# Fitting a minibinder to a bacterial Ig-like domain

The surface this binder covers is a patch of β-strands and neighbouring loops on an Ig-like domain-containing protein from Nocardioides. The binder is a helical protein of 86 residues. All structures and outcomes here are model predictions, untested by experiment.

Target: MSSARSASLLVAGVLGLVPTGGGAAYAVPATANATTTTTVVSLSTVQSVYGQAVTATASVTSSAGAPNGDVYFAVDNLNIKANLLGNGTASVVLPRLHVGSHPVVATFVQYPDPTVTSTSAPVDWVVQQVRTRVAVQVTGRRTTGPTAVRAQVDGEYGTRPSGRVRVVLHRTGTRRTVRVVVPVDATGLAVAPFGRLRRGAYRAVVTYTGDPDHLRQRRVERFRVSGT

Starting binder: MSIEDFIKYFKEYSKNDSDEGKEMLKLLEEFMKNPDDPEKIDEFEQKFQKLFAKLREKNGDGKKYDDVEMLRVKFLQMITRLRAKQ

The two are predicted to dock like this:
Amino acid sequence: MSSARSASLLVAGVLGLVPTGGGAAYAVPATANATTTTTVVSLSTVQSVYGQAVTATASVTSSAGAPNGDVYFAVDNLNIKANLLGNGTASVVLPRLHVGSHPVVATFVQYPDPTVTSTSAPVDWVVQQVRTRVAVQVTGRRTTGPTAVRAQVDGEYGTRPSGRVRVVLHRTGTRRTVRVVVPVDATGLAVAPFGRLRRGAYRAVVTYTGDPDHLRQRRVERFRVSGT
Amino acid sequence: MSIEDFIKYFKEYSKNDSDEGKEMLKLLEEFMKNPDDPEKIDEFEQKFQKLFAKLREKNGDGKKYDDVEMLRVKFLQMITRLRAKQ
């Protein structure tokens, strides 16, 4: 902000677009004072699913030409610094956050005068539950040993679900079902044991029941148990 | 950042006994008596910014300067949130 000799310079009104002719245009303009900036934040998407990558971009404009400085992206209790590029933008890939609403704000701080700042309006980032994939494998399909139903559960964007898998097993030609519920382990695997099964055709309904960040998913697997 | 989250962060930062830190804490306590008045928000920001400027001059360059700058950014974000509620 240029310092003007304030009160004594209110001659000829405001120094708007007065043409140069002698001295007034070469003097300190009474109205040209401080650099102002404006910061706007945008997201690559405002709605995403858990684990999907989202990029926040801040755009900074300045009354004094090309802005120079840093941008701080706030989301939840995090603040992420990014350098402003020559085109007046800064970008960051946002951290993985749980399902919910996460307002994103960007603050520009100028270099070399850090008193020049601007802060954006918030943009709501909504994270939704992600679809899951369930891969089913049946092991030990012989009457002579135990049978197990293994379910590998993964989030569509590479996250590891928690929670439980329910397996309902039905032998064709009978009225009975057997139900086993097992946890999903730290690797995304659930193993439902059934012990030794009688010979025959089976239908397994495998259900991952979801967690706060992952949607439920259901698969049907058919298999046979053979004699010796 | 909420005003409550800022106060929590500030108290961890201000464990060092600076005169400016003590003044800032006093200003925070006074402001919390009337946090919804836009003129009080403006006065509060103006006074806090002056104290940030004094801290910047005292600490010079280096780690303490960076710590003061991060505190100031969090303060600005909190103030913007307060004004948005008006």

Every mutation is in the binder. Each trial is made from, and compared with, the reference: the best design up to that point.

## 1. Position 46

Problem: What does Q46→E, in helix 3, do to the starting design?

Solution: It gives a better predicted binder and becomes the reference. The model cannot place the starting design confidently, but it can place this one. The new glutamate makes no lasting contact with the target, so contacts do not explain the gain.

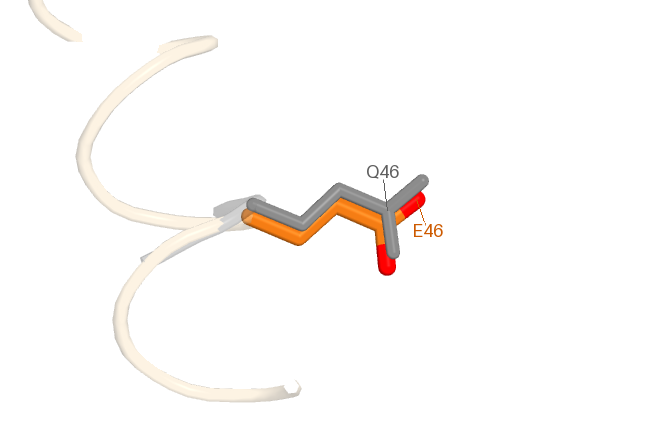
Q46→E, with no target residue close enough to draw; close-ups show old side chains in gray, new ones in orange and target residues in blue. Here and below, any dashes link polar atoms that lie close in one sampled model; some don't hold up in repeat predictions, and the text doesn't count them.

## 2. Positions 65, 73, 74 and 77

Problem: How does Y65→K/V73→L/K74→H/Q77→G, all in helix 4, fare?

Solution: The variant is far less likely to bind, by the model, and has no reliable pose. In the reference, V73 rests against target Y72 and T107, and Q77 hydrogen-bonds to target N79 and T107. Binder Y65 only grazes target P114, as K74 does target N77 and N79. Glycine removes Q77's amide and tends to destabilize helices, but no mutation can be singled out.

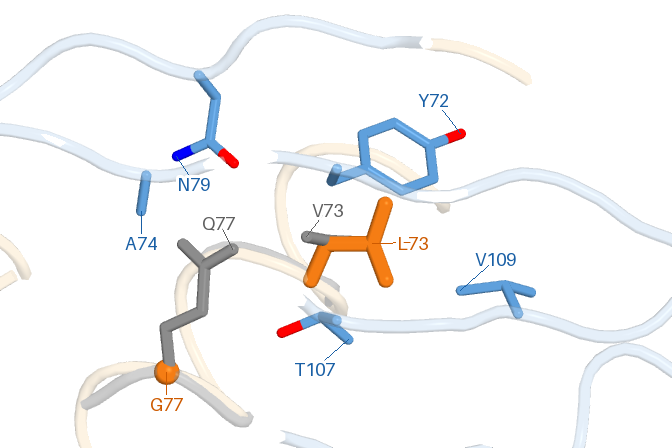
V73→L/Q77→G overlaid on the reference pose, with target Y72, N79 and T107.

## 3. Position 77

Problem: What happens with Q77→S alone?

Solution: This is a much poorer predicted binder, with no dependable placement. Serine is polar too, but probably too short to reach target N79 and T107 as glutamine does.

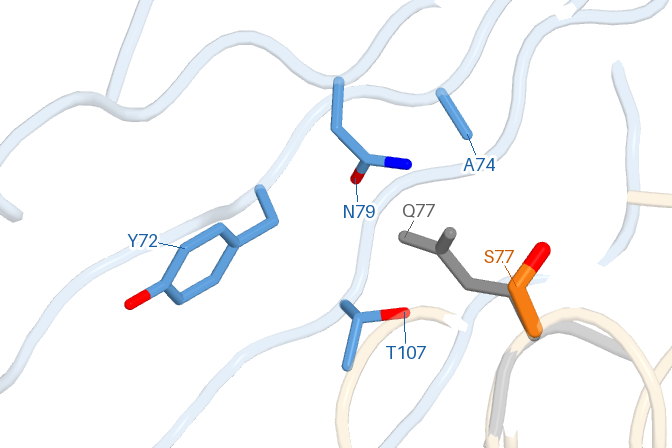
Q77→S overlaid on the reference pose, with target N79 and T107.

## 4. Position 50

Problem: Does K50→A, in helix 3, matter?

Solution: The modelled interface is essentially unchanged, and the reference stays. Neither lysine nor alanine engages the target steadily.

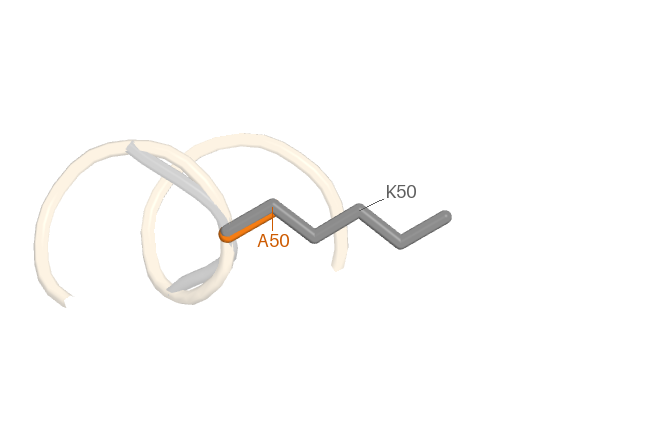
K50→A, with the old binder overlaid on the new pose and no target residue close enough to draw.

## 5. Positions 5, 49, 56 and 80

Problem: What comes of D5→N/Q49→E/R56→Q/T80→S, spread over helices 1, 3 and 4?

Solution: The modelled interface improves, and all four mutations carry forward. Where D5 brushed target N77, the neutral N5 hydrogen-bonds to it. Position 49 still makes no steady contact, Q56 gives up arginine's light touch on target P114 and T115, and S80 sits against target T119 as threonine did.

The binder's unmutated E69 now packs against and hydrogen-bonds to target Y72, though it also lies near the like-charged target D70. The new hydrogen bonds may help, but the credit belongs to the set.

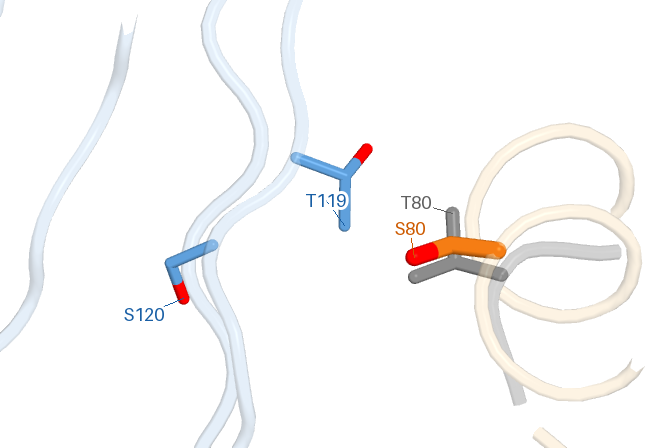
T80→S beside target T119 and S120.

## 6. Position 77

Problem: How does Q77→S behave in this reference?

Solution: Binding is again far less likely, by the model. The pose shifts, and serine lies against target V105 without glutamine's hydrogen bonds to target N79 and T107. Binder V73 also leaves target T107.

Binder K74 and S80 gain hydrogen bonds to the backbone of target N77 and S120, respectively, and binder E69 moves away from target D70. None of this compensates, which suggests that glutamine's reach anchors the helix.

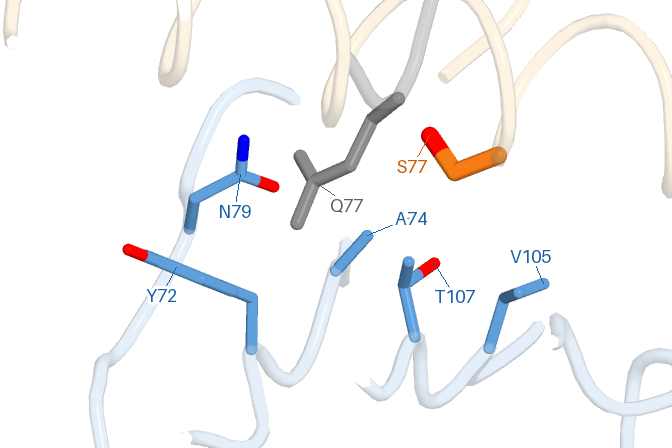
Q77→S with target N79, V105 and T107.

## 7. Position 45

Problem: What is the effect of E45→L, in helix 3?

Solution: The result is a far poorer predicted binder that the model cannot dock with confidence. E45 has no steady target contact to lose, so the interface offers no explanation.

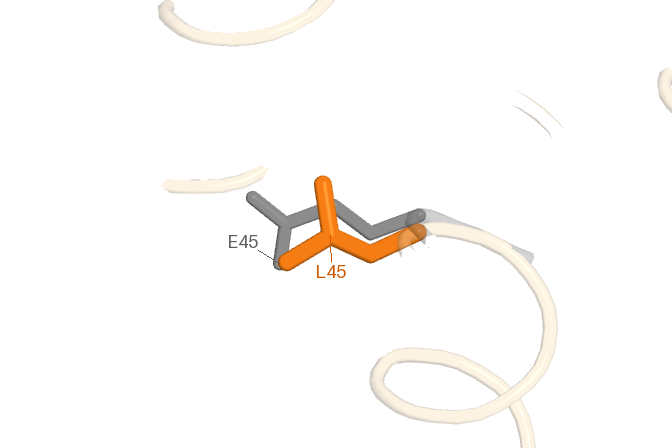
E45→L overlaid on the reference pose, with no target residue close enough to draw.

## 8. Positions 50 and 72

Problem: What follows from K50→A/R72→H?

Solution: The modelled interface deteriorates sharply, leaving no reliable pose. In the reference, binder R72 reaches from helix 4 to hydrogen-bond with the backbone of target P114, in a loop. The shorter histidine is the likelier cause, since K50→A made little difference earlier.

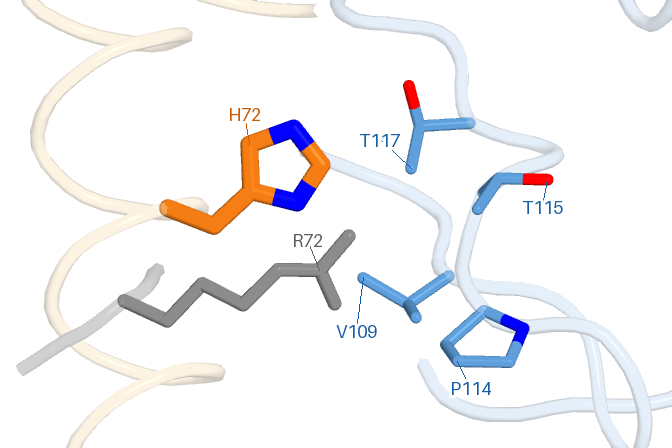
R72→H with target V109, P114, T115 and T117.

## 9. Position 72

Problem: And what about R72→S by itself?

Solution: By the model, it is much less likely to bind, and its placement is uncertain. This isolates the position: arginine's length and hydrogen-bond donors seem necessary to reach the backbone of target P114.

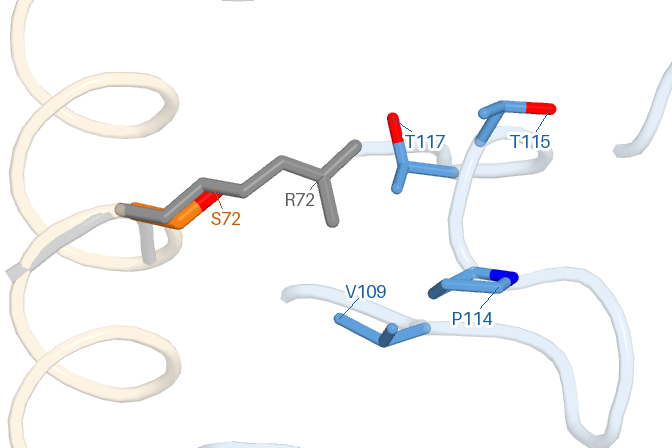
R72→S overlaid on the reference pose, near target P114 and T115.

## 10. Position 50

Problem: What does K50→A do on its own in the current reference?

Solution: This time it makes a better predicted binder and is kept. Neither side chain holds a target contact, so the reason is unclear. Comparison with trial 4 suggests that the effect depends on the surrounding sequence.

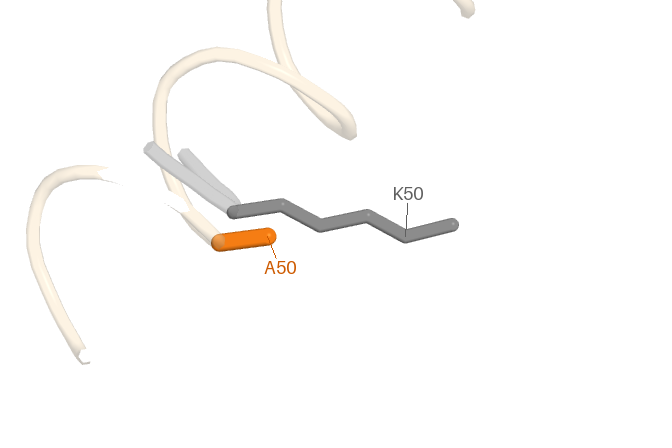
K50→A, with no target residue close enough to draw.

## 11. Positions 5, 65, 77 and 84

Problem: How does N5→Q/Y65→H/Q77→L/A84→V compare?

Solution: It is a much poorer predicted binder, lacking a trustworthy pose. In this reference, N5 and Y65 only skim target N77 and P114, respectively, and A84 has no steady partner. Leucine cannot make Q77's hydrogen bonds to target N79 and T107. That loss fits the serine results, though it is not isolated here.

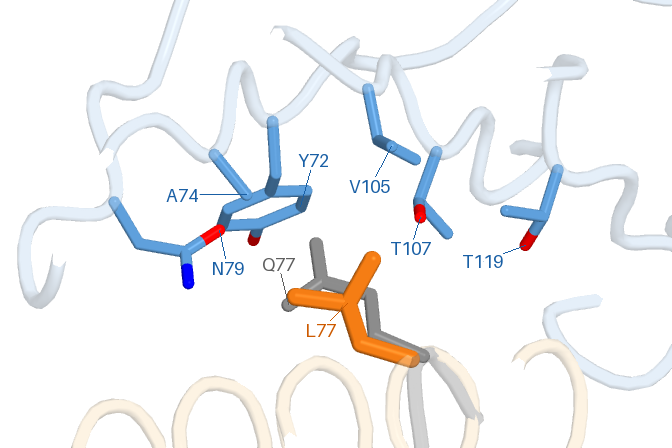
Q77→L overlaid on the reference pose, with target N79, V105 and T107.

## 12. Positions 72, 74, 76 and 84

Problem: What does R72→Q/K74→F/L76→M/A84→S do to helix 4's interface?

Solution: The modelled interface deteriorates greatly, and no convincing pose remains. The mutations disturb R72's bond to the backbone of target P114, L76's packing against target T117, and K74's slight contact with target N77 and N79. A84 has no contact to lose. Replacing the arginine may be enough to account for the result, but the others could contribute.

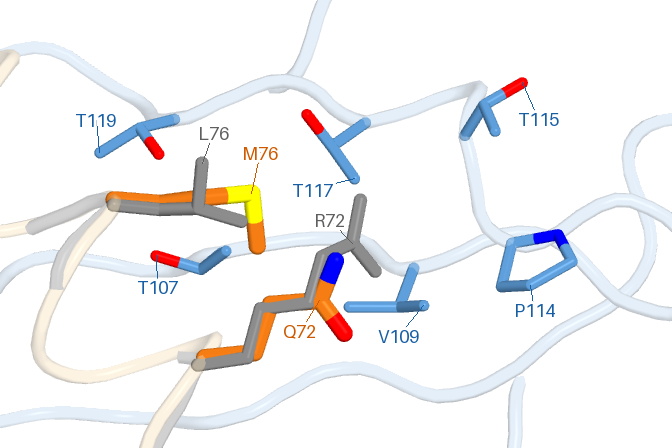
R72→Q/L76→M overlaid on the reference pose, with target P114, T115 and T117.

## 13. Positions 65, 69, 73 and 84

Problem: Where does Y65→S/E69→W/V73→T/A84→W lead?

Solution: The design is far less likely to bind, by the model, which finds no secure placement. Tryptophan removes E69's charge near target D70, but also replaces its hydrogen bond and packing with target Y72 by a bulky ring. Threonine puts a hydroxyl where V73 meets target Y72 and T107, and Y65's ring no longer brushes target P114. Crowding or lost nonpolar contact is plausible, but the causes cannot be separated.

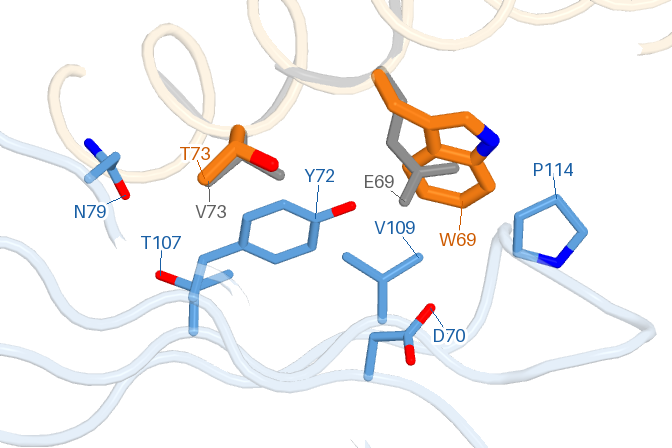
E69→W/V73→T overlaid on the reference pose, with target D70, Y72 and T107.

## 14. Positions 45 and 72

Problem: What results from E45→K/R72→H?

Solution: The pair gives a poorer predicted binder. Position 45 still has no steady contact, while H72 leans on target P114 instead of bonding to its backbone. The pose shifts: binder Q56, Y65 and E69 settle against target P114, Y111 and V109, respectively. Meanwhile, binder Q77 loses its bond to target T107 and S80 leaves target T119. The added packing apparently cannot replace what is lost.

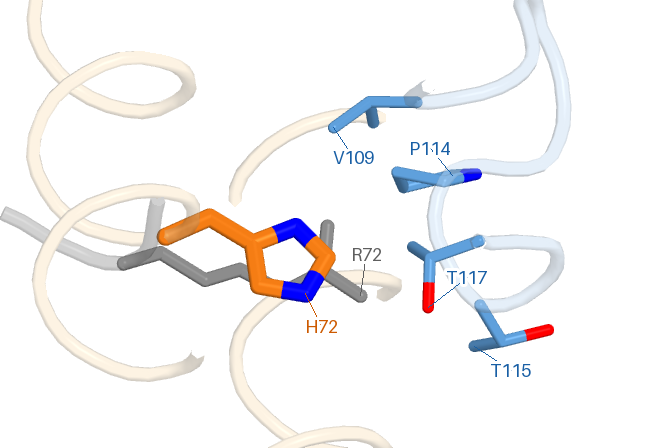
R72→H beside target V109, P114 and T115.

## 15. Positions 56 and 69

Problem: How does Q56→R/E69→I turn out?

Solution: The modelled interface improves greatly, and both mutations are kept. Restored arginine at 56 packs against target T115, where glutamine had no steady contact. I69 gives up glutamate's contacts with target Y72, removes the like charge near target D70, and rests on target P114. A compact nonpolar side chain plausibly suits that proline ring, although neither mutation is tried alone.

The pose shifts too. Binder Y65 packs on target P114, R72 moves its backbone bond from target P114 to T115, and Q77 adds one to the backbone of target Y72. Binder M70 leaves target N79, and L76 leaves target T117.

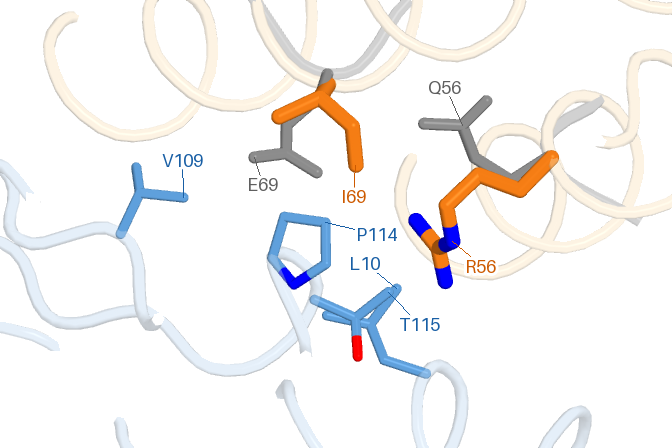
Q56→R/E69→I, with the old binder overlaid on the new pose, beside target P114 and T115.

## The resulting design

The best design is that of trial 15, a far better predicted binder than the start, with a confidently modelled interface. It carries D5→N/Q46→E/Q49→E/K50→A/E69→I/T80→S.

Final binder: MSIENFIKYFKEYSKNDSDEGKEMLKLLEEFMKNPDDPEKIDEFEEKFEALFAKLREKNGDGKKYDDVIMLRVKFLQMISRLRAKQ

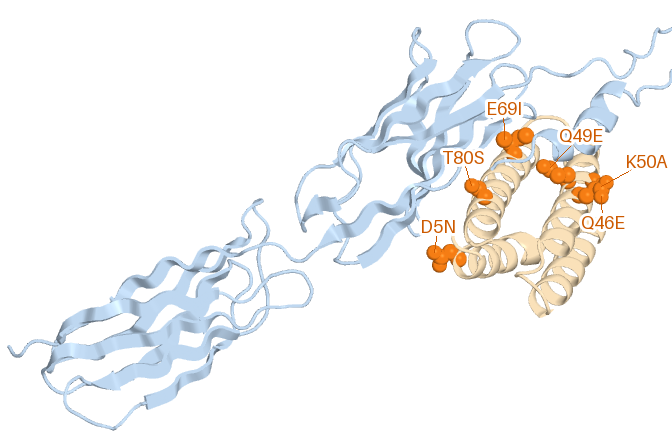
The final complex, with the target in pale blue, the binder in pale orange and side chains that differ from the start as orange spheres.

## What this target wants

The predictions favor an interface carried by helix 4 and anchored by long hydrogen-bonding side chains. Binder Q77 bonds to target N79, T107 and the Y72 backbone, while packing against target A74 and V105. Binder R72 bonds to the target's loop backbone at T115. These have the clearest support, since serine alone at either position is strongly disfavored.

Around them, the model favors nonpolar packing: binder Y65 and I69 on target P114, M70 on target Y72, and V73 on target Y72 and T107. The long arginines R56 and R81 lie against target T115 and against target P103 and V105, respectively. Small residues complete the patch, with binder S80 bonding to the backbone of target S120 and A84 resting on target P122. These preferences are less certain, because none is tested singly.

The predictions argue against shortening binder R72 or Q77, removing their polar groups, or putting leucine at 45. An acid at 69, near target D70, may also be worth avoiding. Finally, binder positions 45, 46 and 50 affect predicted binding without steady target contact, so residues outside the interface should not be assumed free to change.